# Designing a minibinder against a Zoogloea c-type cytochrome

Target, a c-type cytochrome from Zoogloea (possibly one domain of it): MAARLLTCAFALFATTSPLHAVEVADPNVKVDTSGLATLSGNPASNPYRGNARAADIGRTAFNQACARCHGIDAVNKGQVGPDLTKMDRACRRITDPAVQRLCVEDNDDFFLKSVQQGKVRVGVVHMPAWQDVLSPAAIWTLRTFLETRRGQ

Starting binder, an 84-residue miniprotein: SEQEELKRFARAMRKRIKEEYGEYHAYKFLNFLVMDYGLDVDDDIFDDDDDDDDDEFEELYEKFKDVFDEFEKEVEEFLERKNQ

Co-folded model of the target and the binder:
């Protein structure tokens, strides 16, 4: 009697791990950009390019907001999001420095719009919109961080 | 797989965009596919010497026509922002 009941009770008391968080824009993400130059207007290209402090802020912000889908430090290990270290690869093949710079700046515009608006196909959320959580300054720190991670 | 088909489309379409509109537009096309469709860009995608045939391209184009139309729409919107 007791041995059979204990066997059933052991099977019934198995616990499961908590569910992982849902993949949506986390409203609690906070990015402190107060140590960076205040943005004037609404720049269409990265005002923090080459700024090491902005890259450091962006790394922390990226790992809070983006890494769940794009990988910690943008290291792609088969997460649901694309490998963002490859974003500028096409531009880097341009030999004319002025044209290469234009290519990278056009990627800045697409990056800003993609992060702000998200990417949604009909009936599927591929990337959430971040415009209500991340300031333009915060988004530019993400771009600046990713520029330090670019692959070859 | 769909990602491998997307890569073949991207390679064939990039070459054609480059020939008709120039190398800059081809680079913008690849960036769009990375950002919006998760294209895994590697060095092979830039190889102009690889042959593809017109029948394979037509099949890929029919499959990915909506993706290409979306790209053209985003370029048009980008140019409008630049002129504002």
């Amino acid at each position: 009697m007791a041995a059979r009941l204990l066997t059933c009770a052991f099977a019934l008391f198995a616990t499961t791990s908590p569910l992982h968080a849902v993949e949506v824009a986390d409203p609690n993400v906070k990015v402190d950009t107060s140590g960076l130059a205040t943005l004037s207007g609404n720049p269409a290209s990265n005002p923090y390019r080459g700024n090491a402090r902005a890259a450091d802020i962006g790394r922390t912000a990226f790992n809070q907001a983006c890494a769940r889908c794009h990988g910690i430090d943008a290291v792609n290990k088969g997460q649901v999001g694309p490998d963002l270290t490859k974003m500028d690869r096409a531009c880097r093949r341009i030999t004319d420095p002025a044209v290469q710079r234009l290519c990278v700046e056009d990627n800045d515009d697409f990056f800003l719009k993609s992060v702000q608006q998200g990417k949604v196909r009909v009936g599927v959320v591929h990337m959430p919109a971040w415009q209500d959580v991340l300031s333009p300054a915060a988004i530019w720190t993400l771009r600046t961080f990713l520029e330090t991670r670019r692959g070859q | 797989s769909e990602q491998e088909e997307l890569k073949r489309f991207a390679r064939a379409m990039r070459k054609r965009i480059k020939e008709e509109y120039g190398e800059y537009h081809a680079y913008k096309f690849l960036n769009f596919l990375v950002m919006d469709y998760g294209l895994d860009v590697d060095d092979d995608i830039f190889d102009d010497d690889d042959d593809d045939d017109d029948d394979e391209f037509e099949e890929l184009y029919e499959k990915f026509k909506d993706v290409f139309d979306e790209f053209e729409k985003e370029v048009e919107e980008f140019l409008e922002r630049k002129n504002q």

The target site runs from a basic helical stretch (K86 to R92) through a loop (R93 to D96) into a helical face bearing V99, L102, C103, D106, N107 and F110, with R121 on a nearby strand. The starting binder meets it mainly through helix 2 and the acidic loop that follows. All structures and binding effects here are computed, not measured.

## Helix 2 and the acidic loop

Q: The first mutation is Y to E at position 24, in helix 2. Y24 rests against the target's V99, L102 and C103 and hydrogen-bonds to D106 and the L102 backbone. Which way does predicted binding move?

A: Upward, and this variant becomes the running best. E24 only grazes L102, and the binder's Y27 and K28 lose their packing against R93 and F110. These losses do not explain the gain.

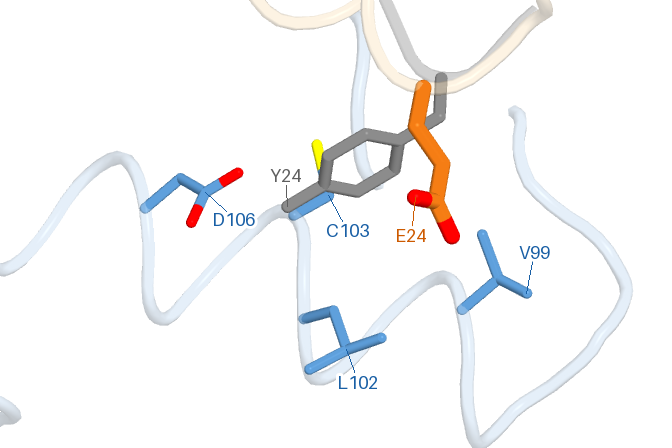
Y to E at position 24 near V99, L102, C103 and D106, with the old side chain gray, the new one orange and target residues blue. Dashes in these pictures mark polar contacts in a single prediction; some don't hold up in repeat predictions, and the text doesn't count them.

Q: This variant combines R to K at position 11 with M to R at position 35. R11, in helix 1, has no steady target contact, while M35, in helix 2, lies against M87, N107 and F110. Does the binder become less sticky?

A: Yes, it is predicted to be far less sticky, and neither mutation is kept. K11 stays off the target and R35 touches only F110. The pose shifts, and contacts with K86, N107 and K119 disappear. Arginine may simply find no polar partner in this arrangement.

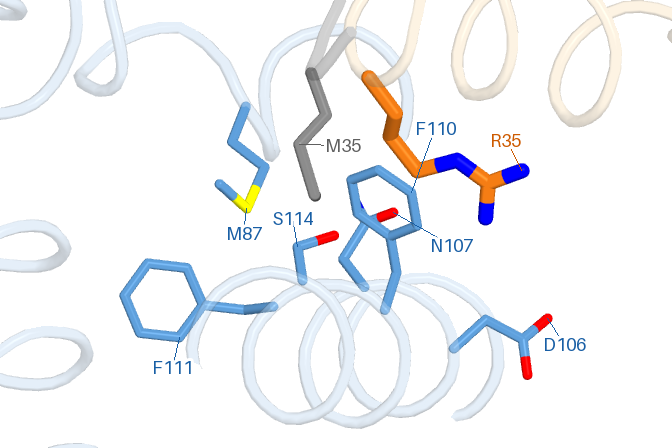
M to R at position 35 near the target's M87, D106, N107 and F110.

Q: Next come N to L at position 31, M to R at position 35 and F to Y at position 46. In helix 2, N31 hydrogen-bonds to the target's N107 and M35 touches M87, N107 and F110. The loop's F46 sits against A90 and R93. What happens to affinity?

A: Predicted affinity rises, and all three mutations enter the running best. In a shifted pose, L31 packs against A90, C103 and D106. R35 forms a salt bridge with D106, hydrogen-bonds to N107 and leans on F110. Y46 keeps the ring's contacts and adds a hydrogen bond to the A90 backbone. The binder's E23 also engages I94 and T95, while contacts with K86, K119 and R121 are lost. The new neighbors may help R35 reach D106, but no single mutation can be credited.

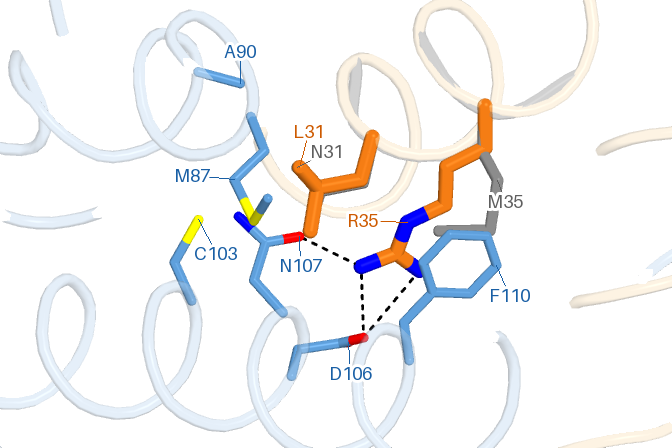
N to L at position 31 and M to R at position 35 near A90, C103, D106, N107 and F110, with the old binder laid onto the new pose.

Q: The loop's D43 forms a salt bridge with the target's R93. Is D to W at position 43 harmful or helpful to the complex?

A: Very harmful in the prediction, so D43 stays. W43 makes no steady contact, and the binder's E23 loses its hydrogen bond to the D96 backbone, although V41 gains one to R89. A bulky, neutral ring probably cannot replace a carboxylate beside this basic patch.

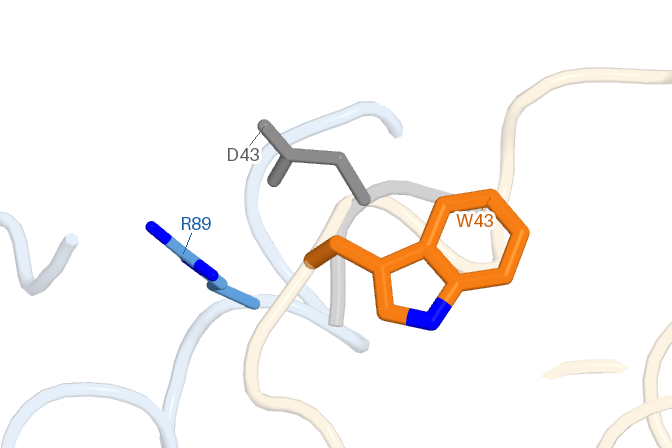
D to W at position 43 with the target's R89, the old binder laid onto the new pose.

Q: This variant has L to N at position 31, Y to F at position 46 and D to V at position 50. L31 touches A90, C103 and D106, Y46 touches R93 and hydrogen-bonds to A90, and the loop's D50 has no steady partner. Is it a stronger binder?

A: No, it is predicted to be far weaker and is set aside. N31 only brushes its surroundings, F46 retains just R93, and V50 makes no steady contact. The pose shifts and the binder's E23 releases I94 and T95, though D36 regains K119. R35 is still present, which suggests that it needs support from L31, Y46 or both.

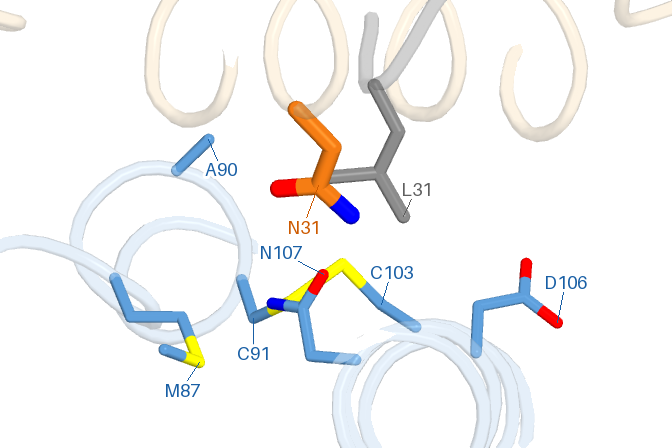
L to N at position 31 near the target's A90, C103, D106 and N107.

Q: R35 engages the target's D106, N107 and F110. With R to K at position 35, does the binder hold more tightly or more loosely than the running best?

A: Far more loosely, as modelled, so R35 stays. K35 keeps only F110. The binder's Y27 gains a hydrogen bond to D106, but D40 loses its salt bridge with R89. Positive charge alone seems insufficient: arginine's longer reach and broad guanidinium group probably let it bind D106 and N107 together.

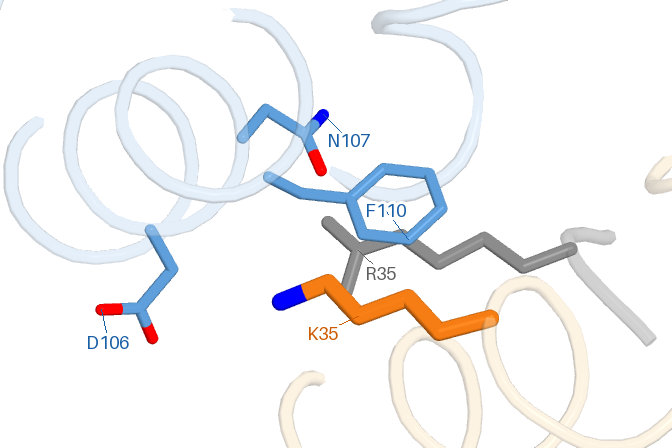
R to K at position 35 near the target's D106, N107 and F110.

Q: Consider L to Q at position 31, D to M at position 36 and D to Q at position 43. L31 contacts A90, C103 and D106, D36 in helix 2 has no steady partner, and D43 pairs with R93. Which way does predicted binding move?

A: Sharply downward, and the running best stands. Q31 hydrogen-bonds to N107 and the C103 backbone, while M36 and Q43 merely graze R121 and R93. The binder's Y27 gains hydrogen bonds, but E23 loses those to T95 and D96. The new polar contacts apparently fail to make up for the lost packing and charge pairing.

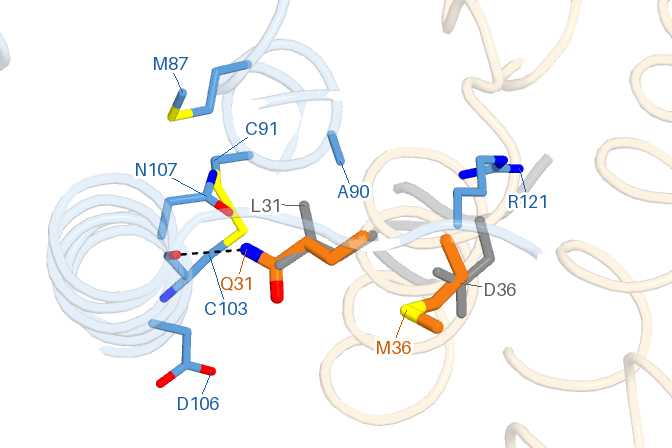
L to Q at position 31 and D to M at position 36 near the target's C103, N107 and R121.

Q: Now take L to I at position 31 and D to E at position 43, again replacing the residues that meet A90, C103, D106 and R93. Does the binder become less sticky?

A: Yes, far less in the prediction, and both mutations are dropped. No reliable binding pose emerges. Hydrophobicity and charge are preserved, so shape may matter: isoleucine branches nearer the backbone, and glutamate is longer than aspartate. Either could be responsible.

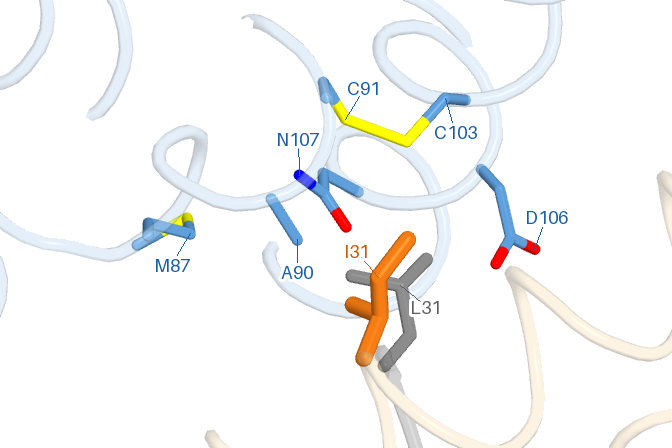
L to I at position 31 near the target's A90, C103, D106 and N107.

## Contacts around the target's loop and helices

Q: This variant has E to D at position 23 and D to E at position 40. E23, in helix 2, lies against I94 and hydrogen-bonds to T95 and the T95 and D96 backbone. The loop's D40 forms salt bridges with K86 and R89. What happens to affinity?

A: Predicted affinity falls, so neither is kept. D23 just brushes V99, and E40 has no steady partner. The charges are unchanged, suggesting that side-chain length matters at one or both positions.

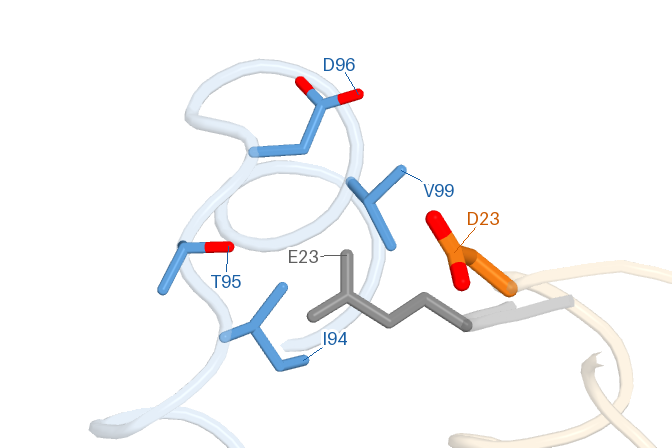
E to D at position 23 near the target's I94, T95, D96 and V99.

Q: Here the mutations are L to V at position 30, L to G at position 31 and D to E at position 36, all in helix 2. L30 touches A90, L31 touches A90, C103 and D106, and D36 has no steady contact. Are they harmful or helpful?

A: Very harmful, as computed, and none is retained. The binder adopts a different pose, with V30 off the target and G31 barely reaching A90. E36 forms salt bridges with K119 and R121 and touches F110, but this apparently cannot offset the missing nonpolar bulk. Glycine may also loosen the helix.

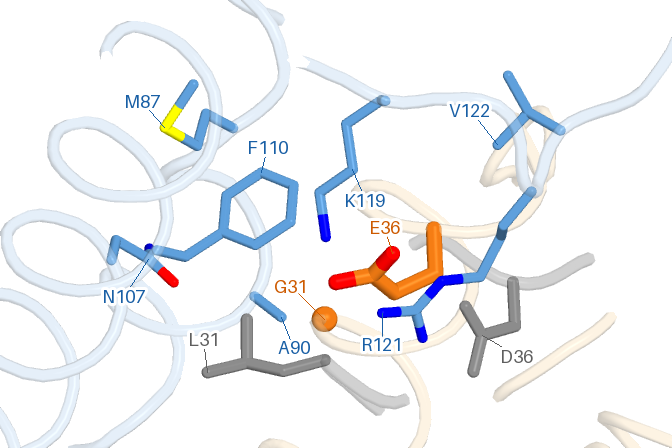
L to G at position 31 and D to E at position 36 near the target's A90, F110, K119 and R121.

Q: This variant carries Q to F at position 3, L to E at position 30 and Y to R at position 46. Q3, in helix 1, has no steady contact. L30 and Y46 both cover A90, and Y46 also touches R93. Is it a stronger binder?

A: No, it is predicted to be far weaker and is discarded. The model finds no dependable pose. Charges beside nonpolar A90, including an arginine facing the target's R93, are plausible but unseparated causes.

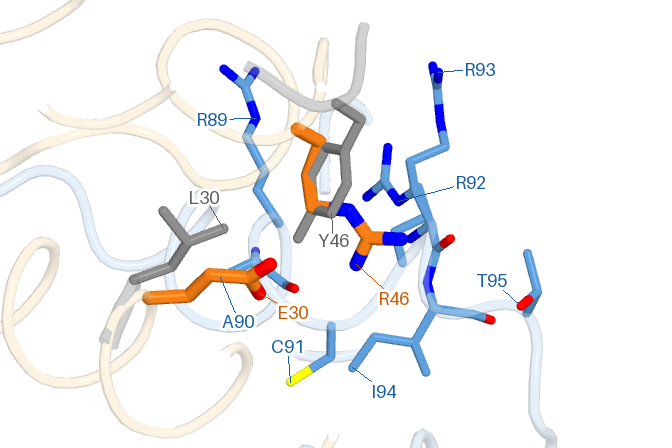
L to E at position 30 and Y to R at position 46 near R89, A90 and R93, with the variant laid onto the earlier design's pose.

Q: Take L to D at position 6 and R to Q at position 35. L6, in helix 1, has no steady target contact, while R35 meets D106, N107 and F110. Is binding tighter or looser than for the running best?

A: Far looser in the prediction, so both are rejected. The binder has no well-defined placement. Glutamine cannot form the salt bridge with D106, and aspartate at position 6 might also disturb the binder's fold.

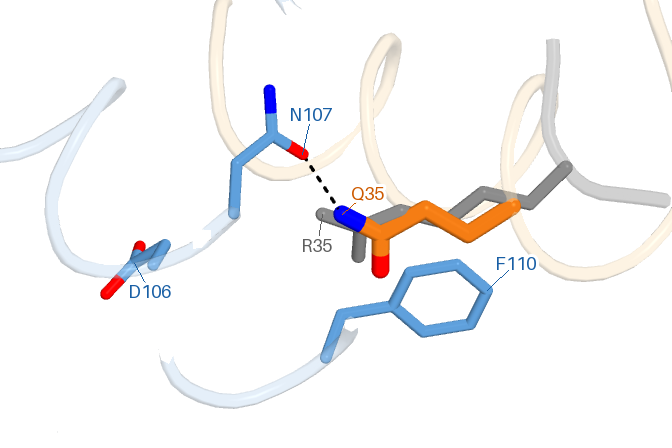
R to Q at position 35 near the target's D106, N107 and F110.

Q: L31 sits within helix 2, against A90, C103 and D106. With L to P at position 31, which way does predicted binding move?

A: Steeply downward, and L31 stays. No trustworthy pose is found. Proline lacks the backbone NH that a helix needs, so it probably distorts helix 2 as well as removing leucine's packing.

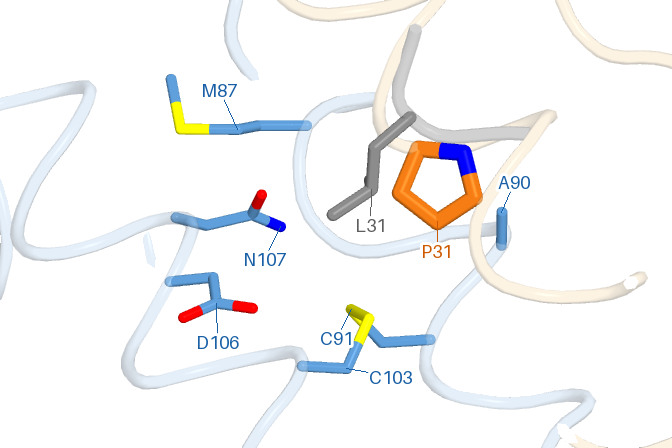
L to P at position 31 near the target's A90, C103, D106 and N107.

## The rim and the supporting helices

Q: This variant has D to N at position 36 and V to F at position 75, in helices 2 and 3. Neither old residue steadily touches the target. Does the binder become less sticky?

A: No, it is predicted to be stickier and becomes the running best. N36 only skims R121, and F75 makes no steady target contact, so the contacts do not explain the gain. Altered packing within the binder is one possibility.

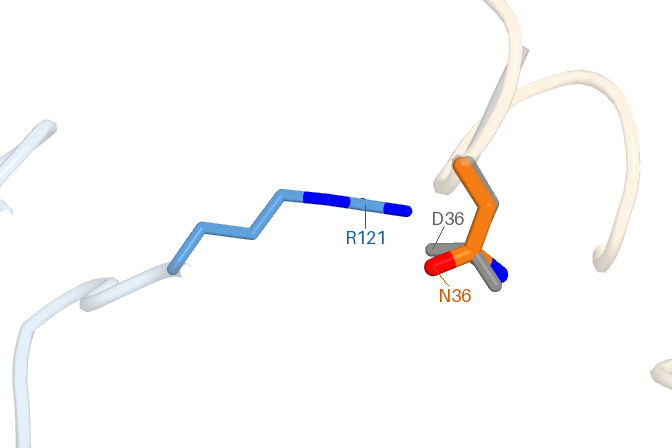
D to N at position 36 near the target's R121.

Q: R11, in helix 1, has no steady target contact. What happens to affinity with R to K at position 11 alone?

A: Predicted affinity holds steady, and the running best keeps R11. K11 also stays clear of the target, though the binder's E23 loses a hydrogen bond to T95. This suggests that the earlier loss with K11 and R35 owed more to R35 in that setting.

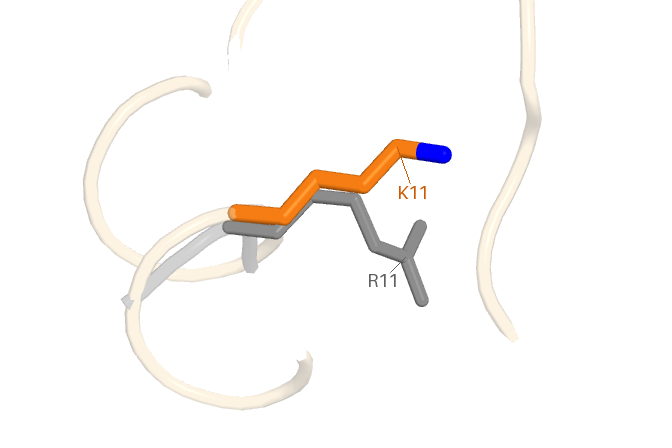
R to K at position 11, with no target residue close enough to draw.

Q: Neither V34 in helix 2 nor E56 in helix 3 steadily touches the target. Are V to Q at position 34 and E to L at position 56 harmful or helpful?

A: Neither: the pair is roughly neutral in the prediction and is not carried forward. Q34 hydrogen-bonds to the K86 backbone, L56 makes no steady contact, and the binder's Y27 loses its packing against D106. The gain and loss may cancel.

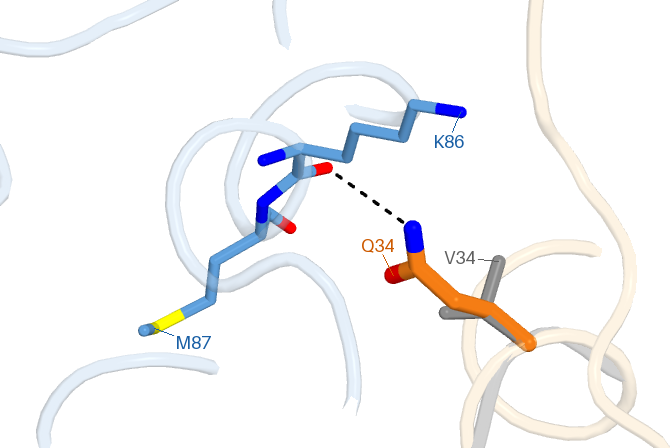
V to Q at position 34 near the target's K86 and M87.

## What this target wants from a binder

The best design overall carries E24, L31, R35, N36, Y46 and F75. It is predicted to bind far better than the start, with a confidently modelled interface.

Final binder: SEQEELKRFARAMRKRIKEEYGEEHAYKFLLFLVRNYGLDVDDDIYDDDDDDDDDEFEELYEKFKDVFDEFEKEFEEFLERKNQ

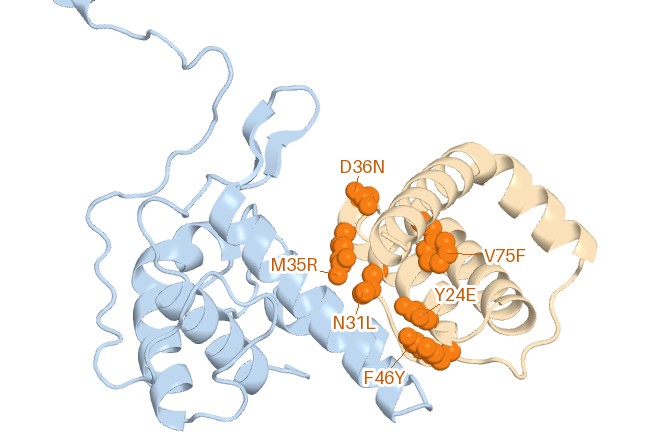
The final complex, with the target pale blue, the binder pale orange and side chains that differ from the start as orange spheres.

The predictions favor a nonpolar center. The binder's L30 and Y46 cover the target's A90, L31 rests against C103 and D106, and Y27 spans I94, V99, L102 and C103. Alongside L31 and Y46, they favor arginine at position 35, where it reaches D106, N107 and F110. The binder's K28 also pairs with D106.

At the edges, they favor short acidic side chains facing the basic stretch, with the binder's D40 meeting K86 and R89 and D43 meeting R92 and R93. The longer E23 reaches the T95 and D96 backbone. E24, and N36 with F75, are favored for reasons the contacts leave open.

The predictions argue against proline at position 31, lysine at 35 and tryptophan at 43, each tried alone. Less directly, combined mutations argue against other replacements for L31, charges at positions 30 and 46, and length changes in the contacting acidic side chains.